A tryptophan near the start of the target chain is the most distinctive residue of this site, lying in a helix beside a phenylalanine. The target is a WYL domain-containing protein from Alphaproteobacteria, possibly just one domain of it, and the binder is a 122-residue nanobody. None of these binders has been made or tested; structures and binding effects alike are predicted.

Target sequence: MNWFASHRQEWIADMLRVYGFINRFHLARKFGISTAQAANDFRAFHENNPDAMKYDARKKIYYATDAPKALIDNT

Starting binder: DVQLVESGGGLVQPGGSLRLSCAASGRTSSIPVMGWFRQAPGKEREFIGAIIVITDSTYYALSEKGRFTISRDNSKNTLYLQMNSLRPEDTAVYYCAAIEFDDETLTDEEYWGQGTLVTVSS

Numbering runs sequentially along each chain, with no antibody scheme. At the start, binder Val33, Phe37, Ala50, Ala97 and Ile99 surround that tryptophan, target Trp3. Of the binder's three loops, CDR1 also meets target Phe4, CDR2 reaches target His7, Phe31 and Gly32, and CDR3 extends from target Asn2 to Gln37. Each step makes two mutations in the parent sequence, meaning the best binder so far.

## Step 1: Positions 32 and 33

With asparagine in place of Pro32 and alanine in place of Val33, does the variant outperform the parent sequence? Yes, it is predicted to bind better.

Both CDR1 positions still rest against target Phe4, and Ala33 keeps the contact with target Trp3. Binder Asp103 loses a hydrogen bond to target Ser34, so the contacts do not explain the gain. Both mutations carry forward.

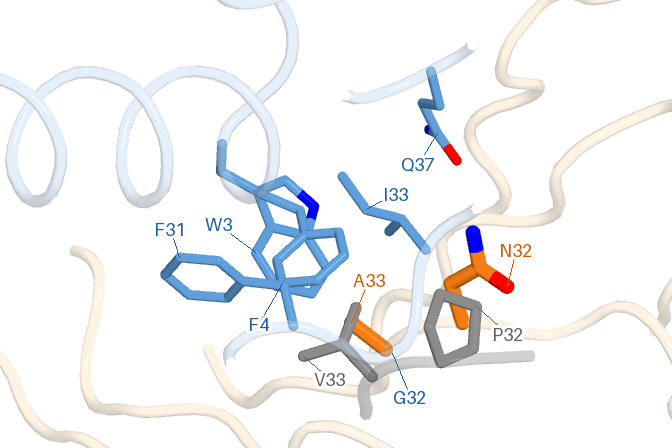
Asn32 and Ala33 near target Trp3 and Phe4, with old side chains gray, new ones orange and target residues blue. In every panel, a dashed line is a polar contact in that particular model; some don't hold up in repeat predictions, and the text doesn't count them.

## Step 2: Positions 34 and 59

What is the verdict on tyrosine in place of Met34 and glutamine in place of Tyr59? Unfavourable; predicted binding falls sharply.

Met34 in CDR1 only grazes target Trp3, while Tyr59 in CDR2 lies against target His7. Losing that ring contact may matter, but the variant cannot be placed reliably on the target. The parent sequence stays.

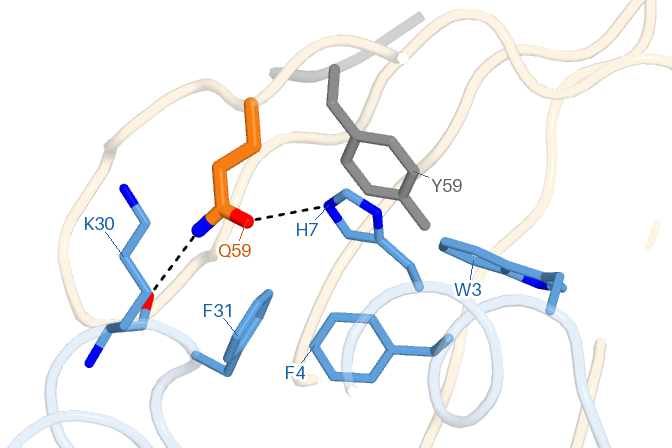
Glutamine in place of Tyr59, near target His7 and Phe31.

## Step 3: Positions 33 and 99

Is tyrosine in place of Ala33, with phenylalanine in place of Ile99, a gain or a loss? Seemingly a large loss in predicted binding.

Ala33 in CDR1 and Ile99 in CDR3 both touch target Trp3 and Phe4. Two added rings could crowd this aromatic pair, though no dependable structure emerges to show it. Neither mutation is kept.

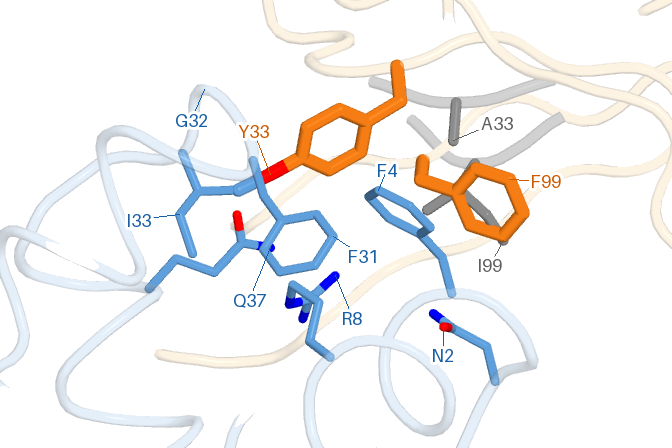
Tyr33 and Phe99 in the binder, near target Asn2, Phe4 and Arg8.

## Step 4: Positions 50 and 98

With isoleucine in place of Ala50 and valine in place of Ala98, does the binder retain less affinity? Yes, it is predicted to retain far less.

Ala50 in CDR2 sits against target Trp3, which Ala98 in CDR3 just brushes. Branched side chains may not fit where these methyl groups do. The variant's placement is uncertain, and it is dropped.

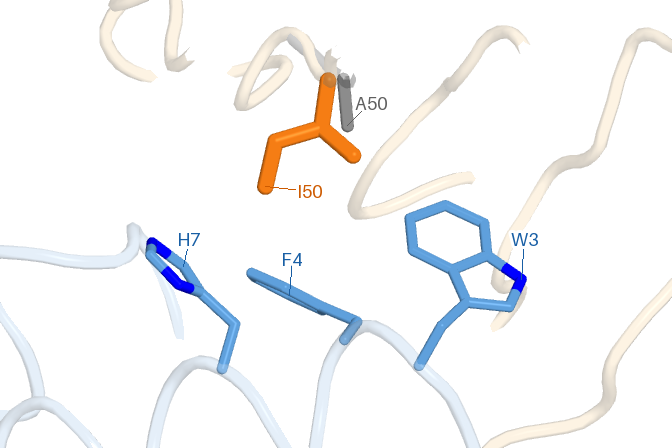
Isoleucine in place of Ala50, near target Trp3, Phe4 and His7.

## Step 5: Positions 33 and 110

Does a variant with aspartate in place of both Ala33 and Glu110 outperform the parent sequence? No, its modelled binding is far weaker.

Ala33 contacts target Trp3 and Phe4, whereas Glu110 in CDR3 hardly reaches target Asn2 and Trp3. Burying a charge beside the rings is a plausible cost, but there is no trustworthy pose to confirm it. Both mutations are set aside.

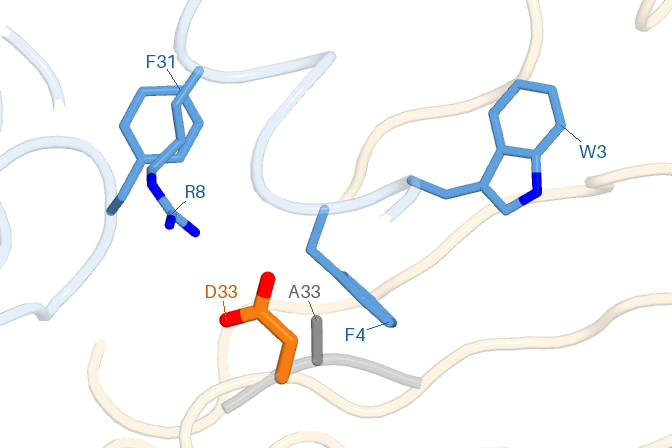
Aspartate in place of Ala33, near target Trp3 and Phe4.

## Step 6: Positions 35 and 97

How would you judge lysine in place of Gly35 and serine in place of Ala97? Unfavourably; computed binding drops steeply.

Gly35 in CDR1 skims target Trp3, and Ala97 in CDR3 presses against it. A long charged chain and a hydroxyl probably suit these nonpolar surroundings poorly, although the new contacts are unresolved. The parent sequence stands.

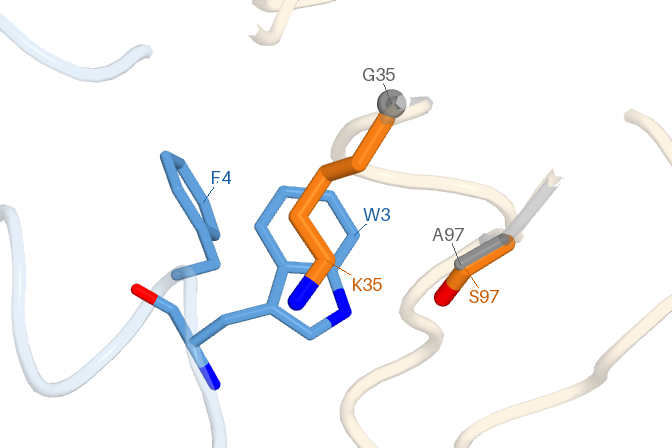
Lys35 and Ser97 near target Trp3 and Phe4, with the variant laid onto the parent's pose.

## Step 7: Positions 32 and 34

Would you call tyrosine in place of Asn32, with isoleucine in place of Met34, a gain or a loss? The prediction is a heavy loss.

In CDR1, Asn32 leans on target Phe4 and Met34 scarcely meets target Trp3. Added bulk or branching might reshape the loop, but without a settled pose the cause stays open. Neither mutation carries forward.

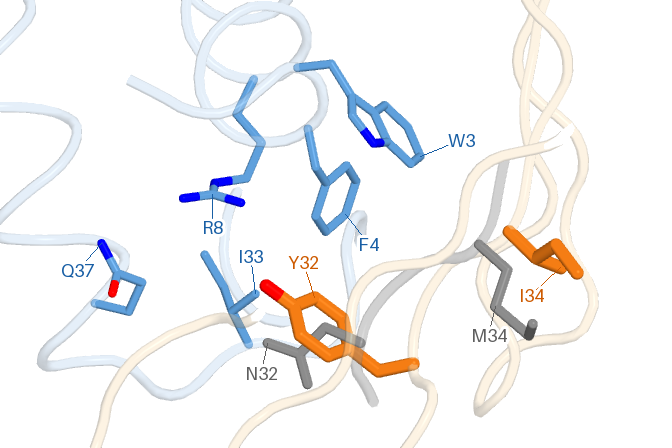
Tyr32 and Ile34 in the binder, near target Trp3 and Phe4.

## Step 8: Positions 55 and 59

Does aspartate in place of Thr55, with leucine in place of Tyr59, leave less affinity? Yes, much less is expected.

Thr55 in CDR2 lies at the fringe of target residues Arg29 to Gly32. Leucine is hydrophobic but lacks the flat face that Tyr59 offers target His7, which may contribute. No reliable complex is predicted, and the parent sequence remains.

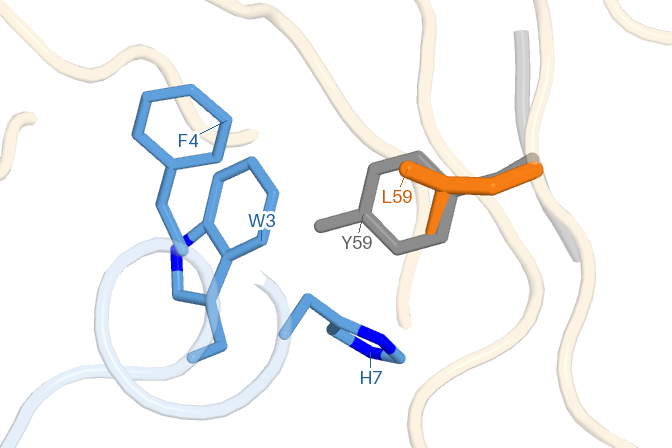
Leucine in place of Tyr59, near target Trp3, Phe4 and His7.

## Step 9: Positions 97 and 101

With lysine in place of Ala97 and aspartate in place of Phe101, does the binder outperform its parent? No, it is predicted to underperform badly.

These CDR3 residues normally rest on target Trp3 and Gln37 respectively. Both mutations put charge where nonpolar groups pack, and shedding water from a charge is likely costly. The variant has no convincing pose and is discarded.

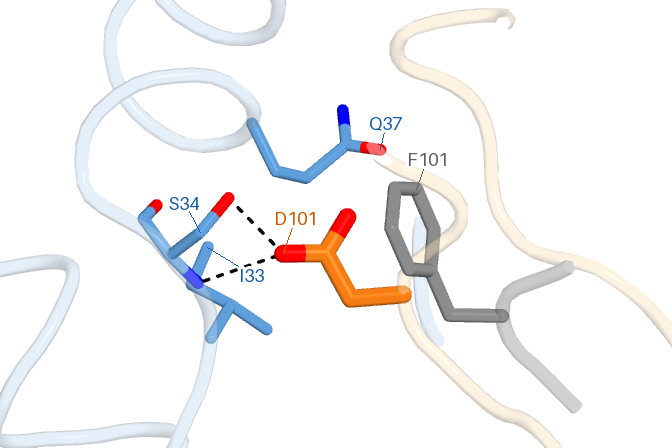
Aspartate in place of Phe101, near target Ile33, Ser34 and Gln37.

## Step 10: Positions 55 and 59 again

What verdict would you give tryptophan in place of Thr55 and leucine in place of Tyr59? Unfavourable; modelled binding goes far down.

The new contacts cannot be assigned. Aspartate and tryptophan at peripheral position 55 differ greatly yet fare alike alongside Leu59, so suspicion falls on removing the tyrosine from target His7. The parent sequence is unchanged.

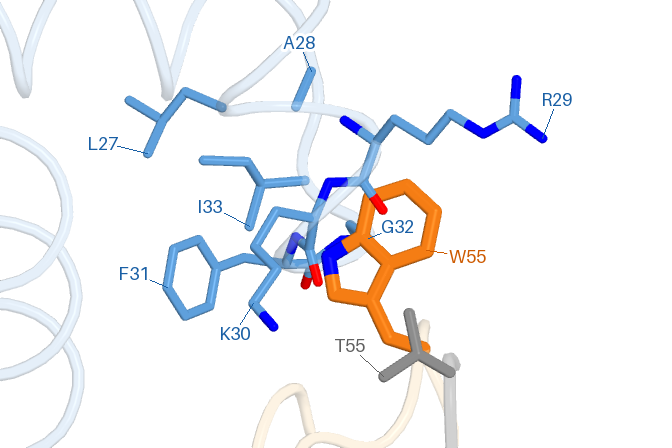
Tryptophan in place of Thr55 near target Arg29 to Gly32, with the variant laid onto the parent's pose.

## Step 11: Positions 32 and 101

Is methionine in place of Asn32, with leucine in place of Phe101, a gain or a loss? Seemingly neither; predicted binding is a wash.

Packing against target Phe4 and Gln37, respectively, fades to light contact. Meanwhile binder Asp103 regains its hydrogen bond to target Ser34 and binder Leu106 meets target Asn40, perhaps compensating. The parent sequence is retained.

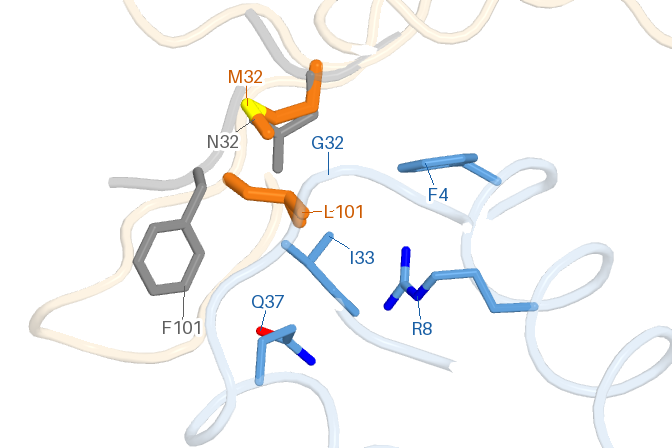
Met32 and Leu101 in the binder, near target Phe4 and Gln37.

## Step 12: Positions 99 and 101

With asparagine in place of Ile99 and isoleucine in place of Phe101, does the binder retain less affinity? No, it is predicted to hold far more.

Ile99 lies against target Asn2, Trp3 and Phe4; Asn99 keeps Phe4 and adds a hydrogen bond to target Arg8, a natural partner for an amide oxygen. Ile101 still covers target Gln37.

The pose shifts too. Binder Asn32 now bonds to the backbone of target Phe31, binder Tyr59 meets that same residue, and framework Phe47 reaches target Trp3. Binder Ala33 and Ala50 leave Trp3, and binder Ile52 leaves target Phe4. The new polar links may explain the gain, but neither mutation is isolated. Both carry forward.

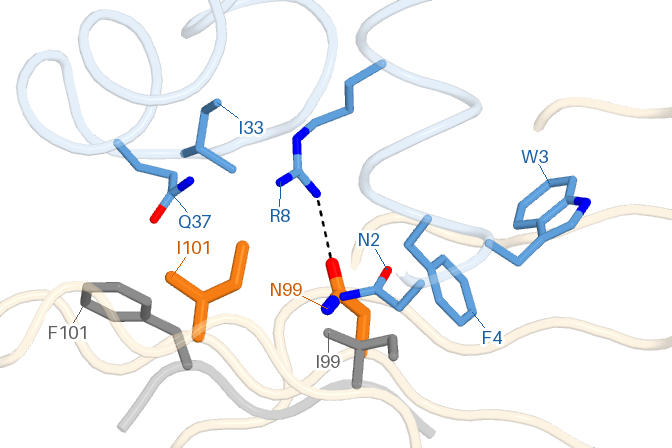
Asn99 and Ile101 in the binder, near target Phe4, Arg8 and Gln37.

## Step 13: Positions 101 and 108

Does threonine in place of Ile101, with tyrosine in place of Asp108, outperform the new parent sequence? No, computed binding is far poorer.

Thr101 maintains contact with target Gln37. Asp108 in CDR3 hydrogen-bonds to target Asn2 and forms a salt bridge with target Arg8, whereas uncharged tyrosine merely rests on Asn2. Binder Asn32 and Asn99 also lose their hydrogen bonds, suggesting an interdependent network. The variant is dropped.

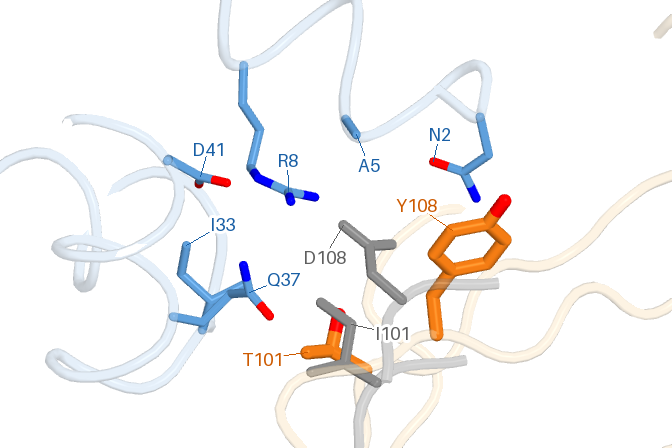
Thr101 and Tyr108 in the binder, near target Asn2, Arg8 and Gln37.

## Step 14: Positions 103 and 106

What is your verdict on glutamine in place of Asp103 and tryptophan in place of Leu106? Unfavourable; predicted binding declines greatly.

In CDR3, Gln103 gives up the bond to target Ser34. Trp106 turns a glancing contact with target Ala36 into packing across Ala36, Gln37 and Asn40, with a backbone hydrogen bond to Asn40. However, binder Asn99 switches from target Arg8 to Asn2, and binder Asn32 and Asp108 lose bonds involving backbone atoms. The added surface apparently cannot repay these losses, and neither mutation is kept.

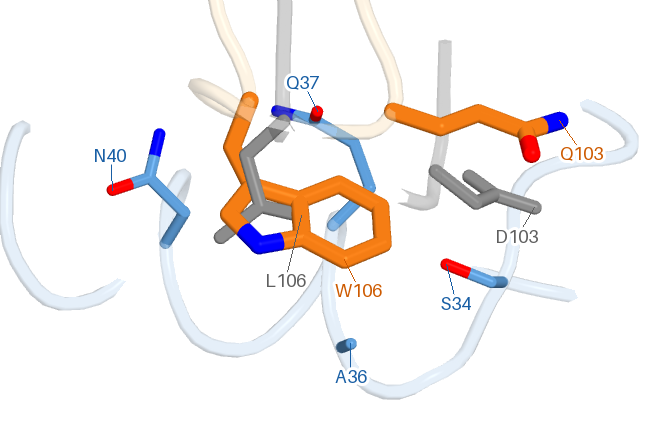
Gln103 and Trp106 in the binder, near target Ser34, Ala36 and Asn40.

## Step 15: Positions 59 and 101

In your view, is glutamine in place of Tyr59, with tyrosine in place of Ile101, a gain or a loss? Seemingly a large loss in modelled binding.

Gln59 trades packing on target His7 and Phe31 for a hydrogen bond to His7. Tyr101 keeps target Gln37 and bonds to target Ser34. Yet binder Asn32 loses its bond to target Phe31, and binder Ile54 leaves target Gly32. The new bonds seem a poor exchange, and the parent sequence stays.

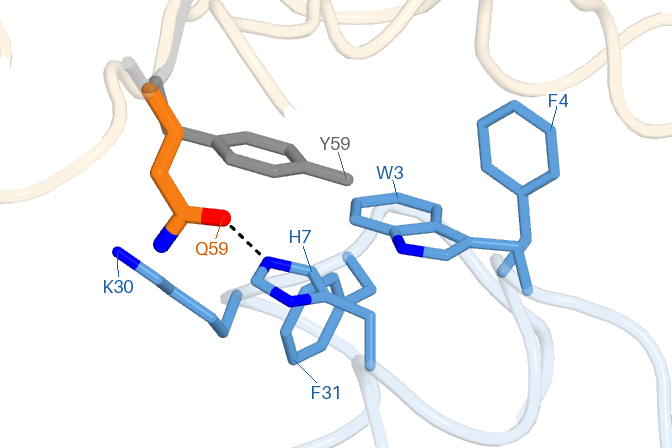
Glutamine in place of Tyr59, beside target His7 and Phe31.

## Step 16: Positions 33 and 101

Does valine in place of Ala33, with tyrosine in place of Ile101, leave less affinity? Yes, less is predicted.

The two positions keep their respective partners, target Phe4 and Gln37. Elsewhere, framework Phe37 gains target Phe4, but binder Asn99 moves from target Arg8 to Asn2, and binder Asn32 and Asp108 lose the same bonds as in step 14. Extra bulk may nudge the loops out of register. The mutations are set aside.

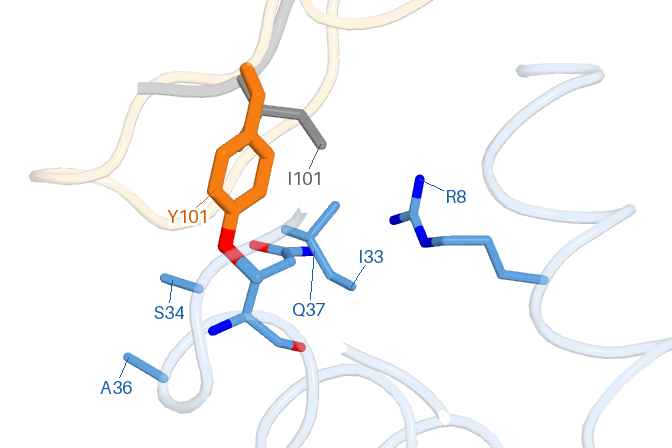
Tyrosine in place of Ile101, near target Arg8, Ser34 and Gln37.

## Step 17: Positions 99 and 103

With tryptophan in place of Asn99 and asparagine in place of Asp103, does the variant outperform its parent? No, it is expected to bind less well.

Trp99 covers target Asn2, Trp3 and Phe4, as isoleucine does, but forfeits the bond to target Arg8, a likely cost. Asn103 holds target Ser34 through that residue's backbone. The pose shifts, returning binder Ala50 to target Trp3 while taking binder Tyr59 off target Phe31. The parent sequence stands.

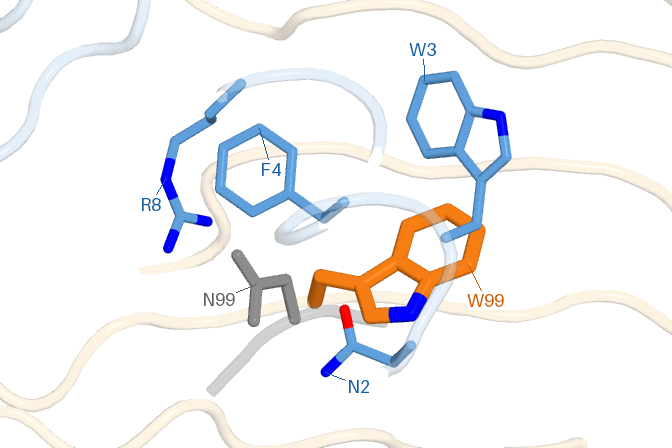
Tryptophan in place of Asn99, near target Trp3, Phe4 and Arg8.

## Step 18: Positions 106 and 108

How would you judge glycine in place of Leu106 and glutamate in place of Asp108? Unfavourably; predicted binding goes down.

Position 106 remains marginal to the interface. Glu108 preserves the salt bridge with target Arg8 and still lies near the like charge of target Asp41. It touches target Ala5 but loses the bonds to target Asn2, while binder Asn99 exchanges Arg8 for Asn2. Side-chain length may matter as well as charge, though glycine could also loosen the loop. Neither mutation is kept.

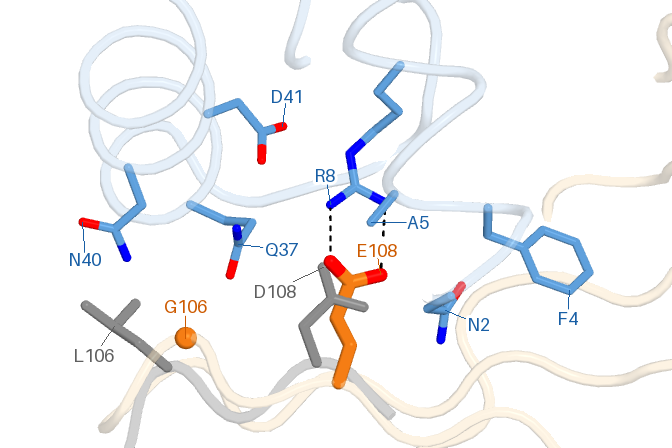
Gly106 and Glu108 in the binder, near target Asn2, Arg8 and Asp41.

## What this target wants

The best design comes from step 12. It carries Asn32, Ala33, Asn99 and Ile101, and is predicted to bind far better than the start, with a confidently modelled interface.

Final binder: DVQLVESGGGLVQPGGSLRLSCAASGRTSSINAMGWFRQAPGKEREFIGAIIVITDSTYYALSEKGRFTISRDNSKNTLYLQMNSLRPEDTAVYYCAANEIDDETLTDEEYWGQGTLVTVSS

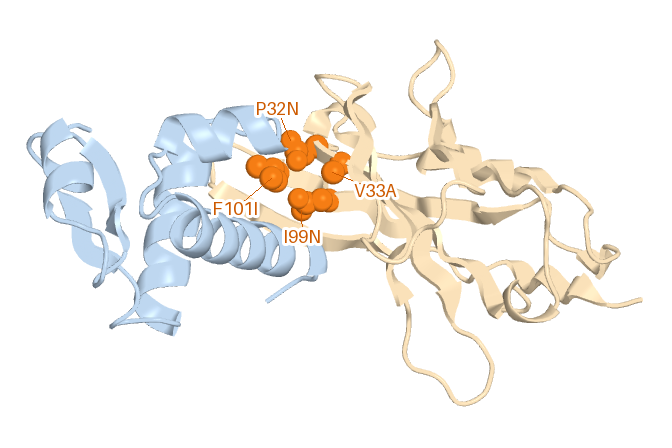
The whole final complex, with the target pale blue, the binder pale orange and side chains that differ from the start as orange spheres.

The predictions favour a close nonpolar fit around the target's aromatic pair: framework Phe37 and Phe47 against Trp3, and the binder's small Ala33 and Ala97 against Phe4. In CDR2, Ile52 and Ile54 cover target Phe31 and Gly32, while aromatic Tyr59 spans target His7 and Phe31. Every variant lacking that tyrosine fares far worse.

They also favour short polar side chains around this core. Binder Asn99 and Asp108 both engage target Arg8, and Asp108 also holds target Asn2. Binder Asn32 and Glu110 bond to the target backbone at Phe31 and Trp3 respectively, and binder Asp103 bonds to target Ser34. Nearby, the binder's nonpolar Ile101 covers target Gln37.

The predictions argue against adding bulk or charge at the small positions around target Trp3 and Phe4, and against gaining new contacts at the expense of the polar network. Because all mutations come in pairs, these preferences for individual positions remain inferences.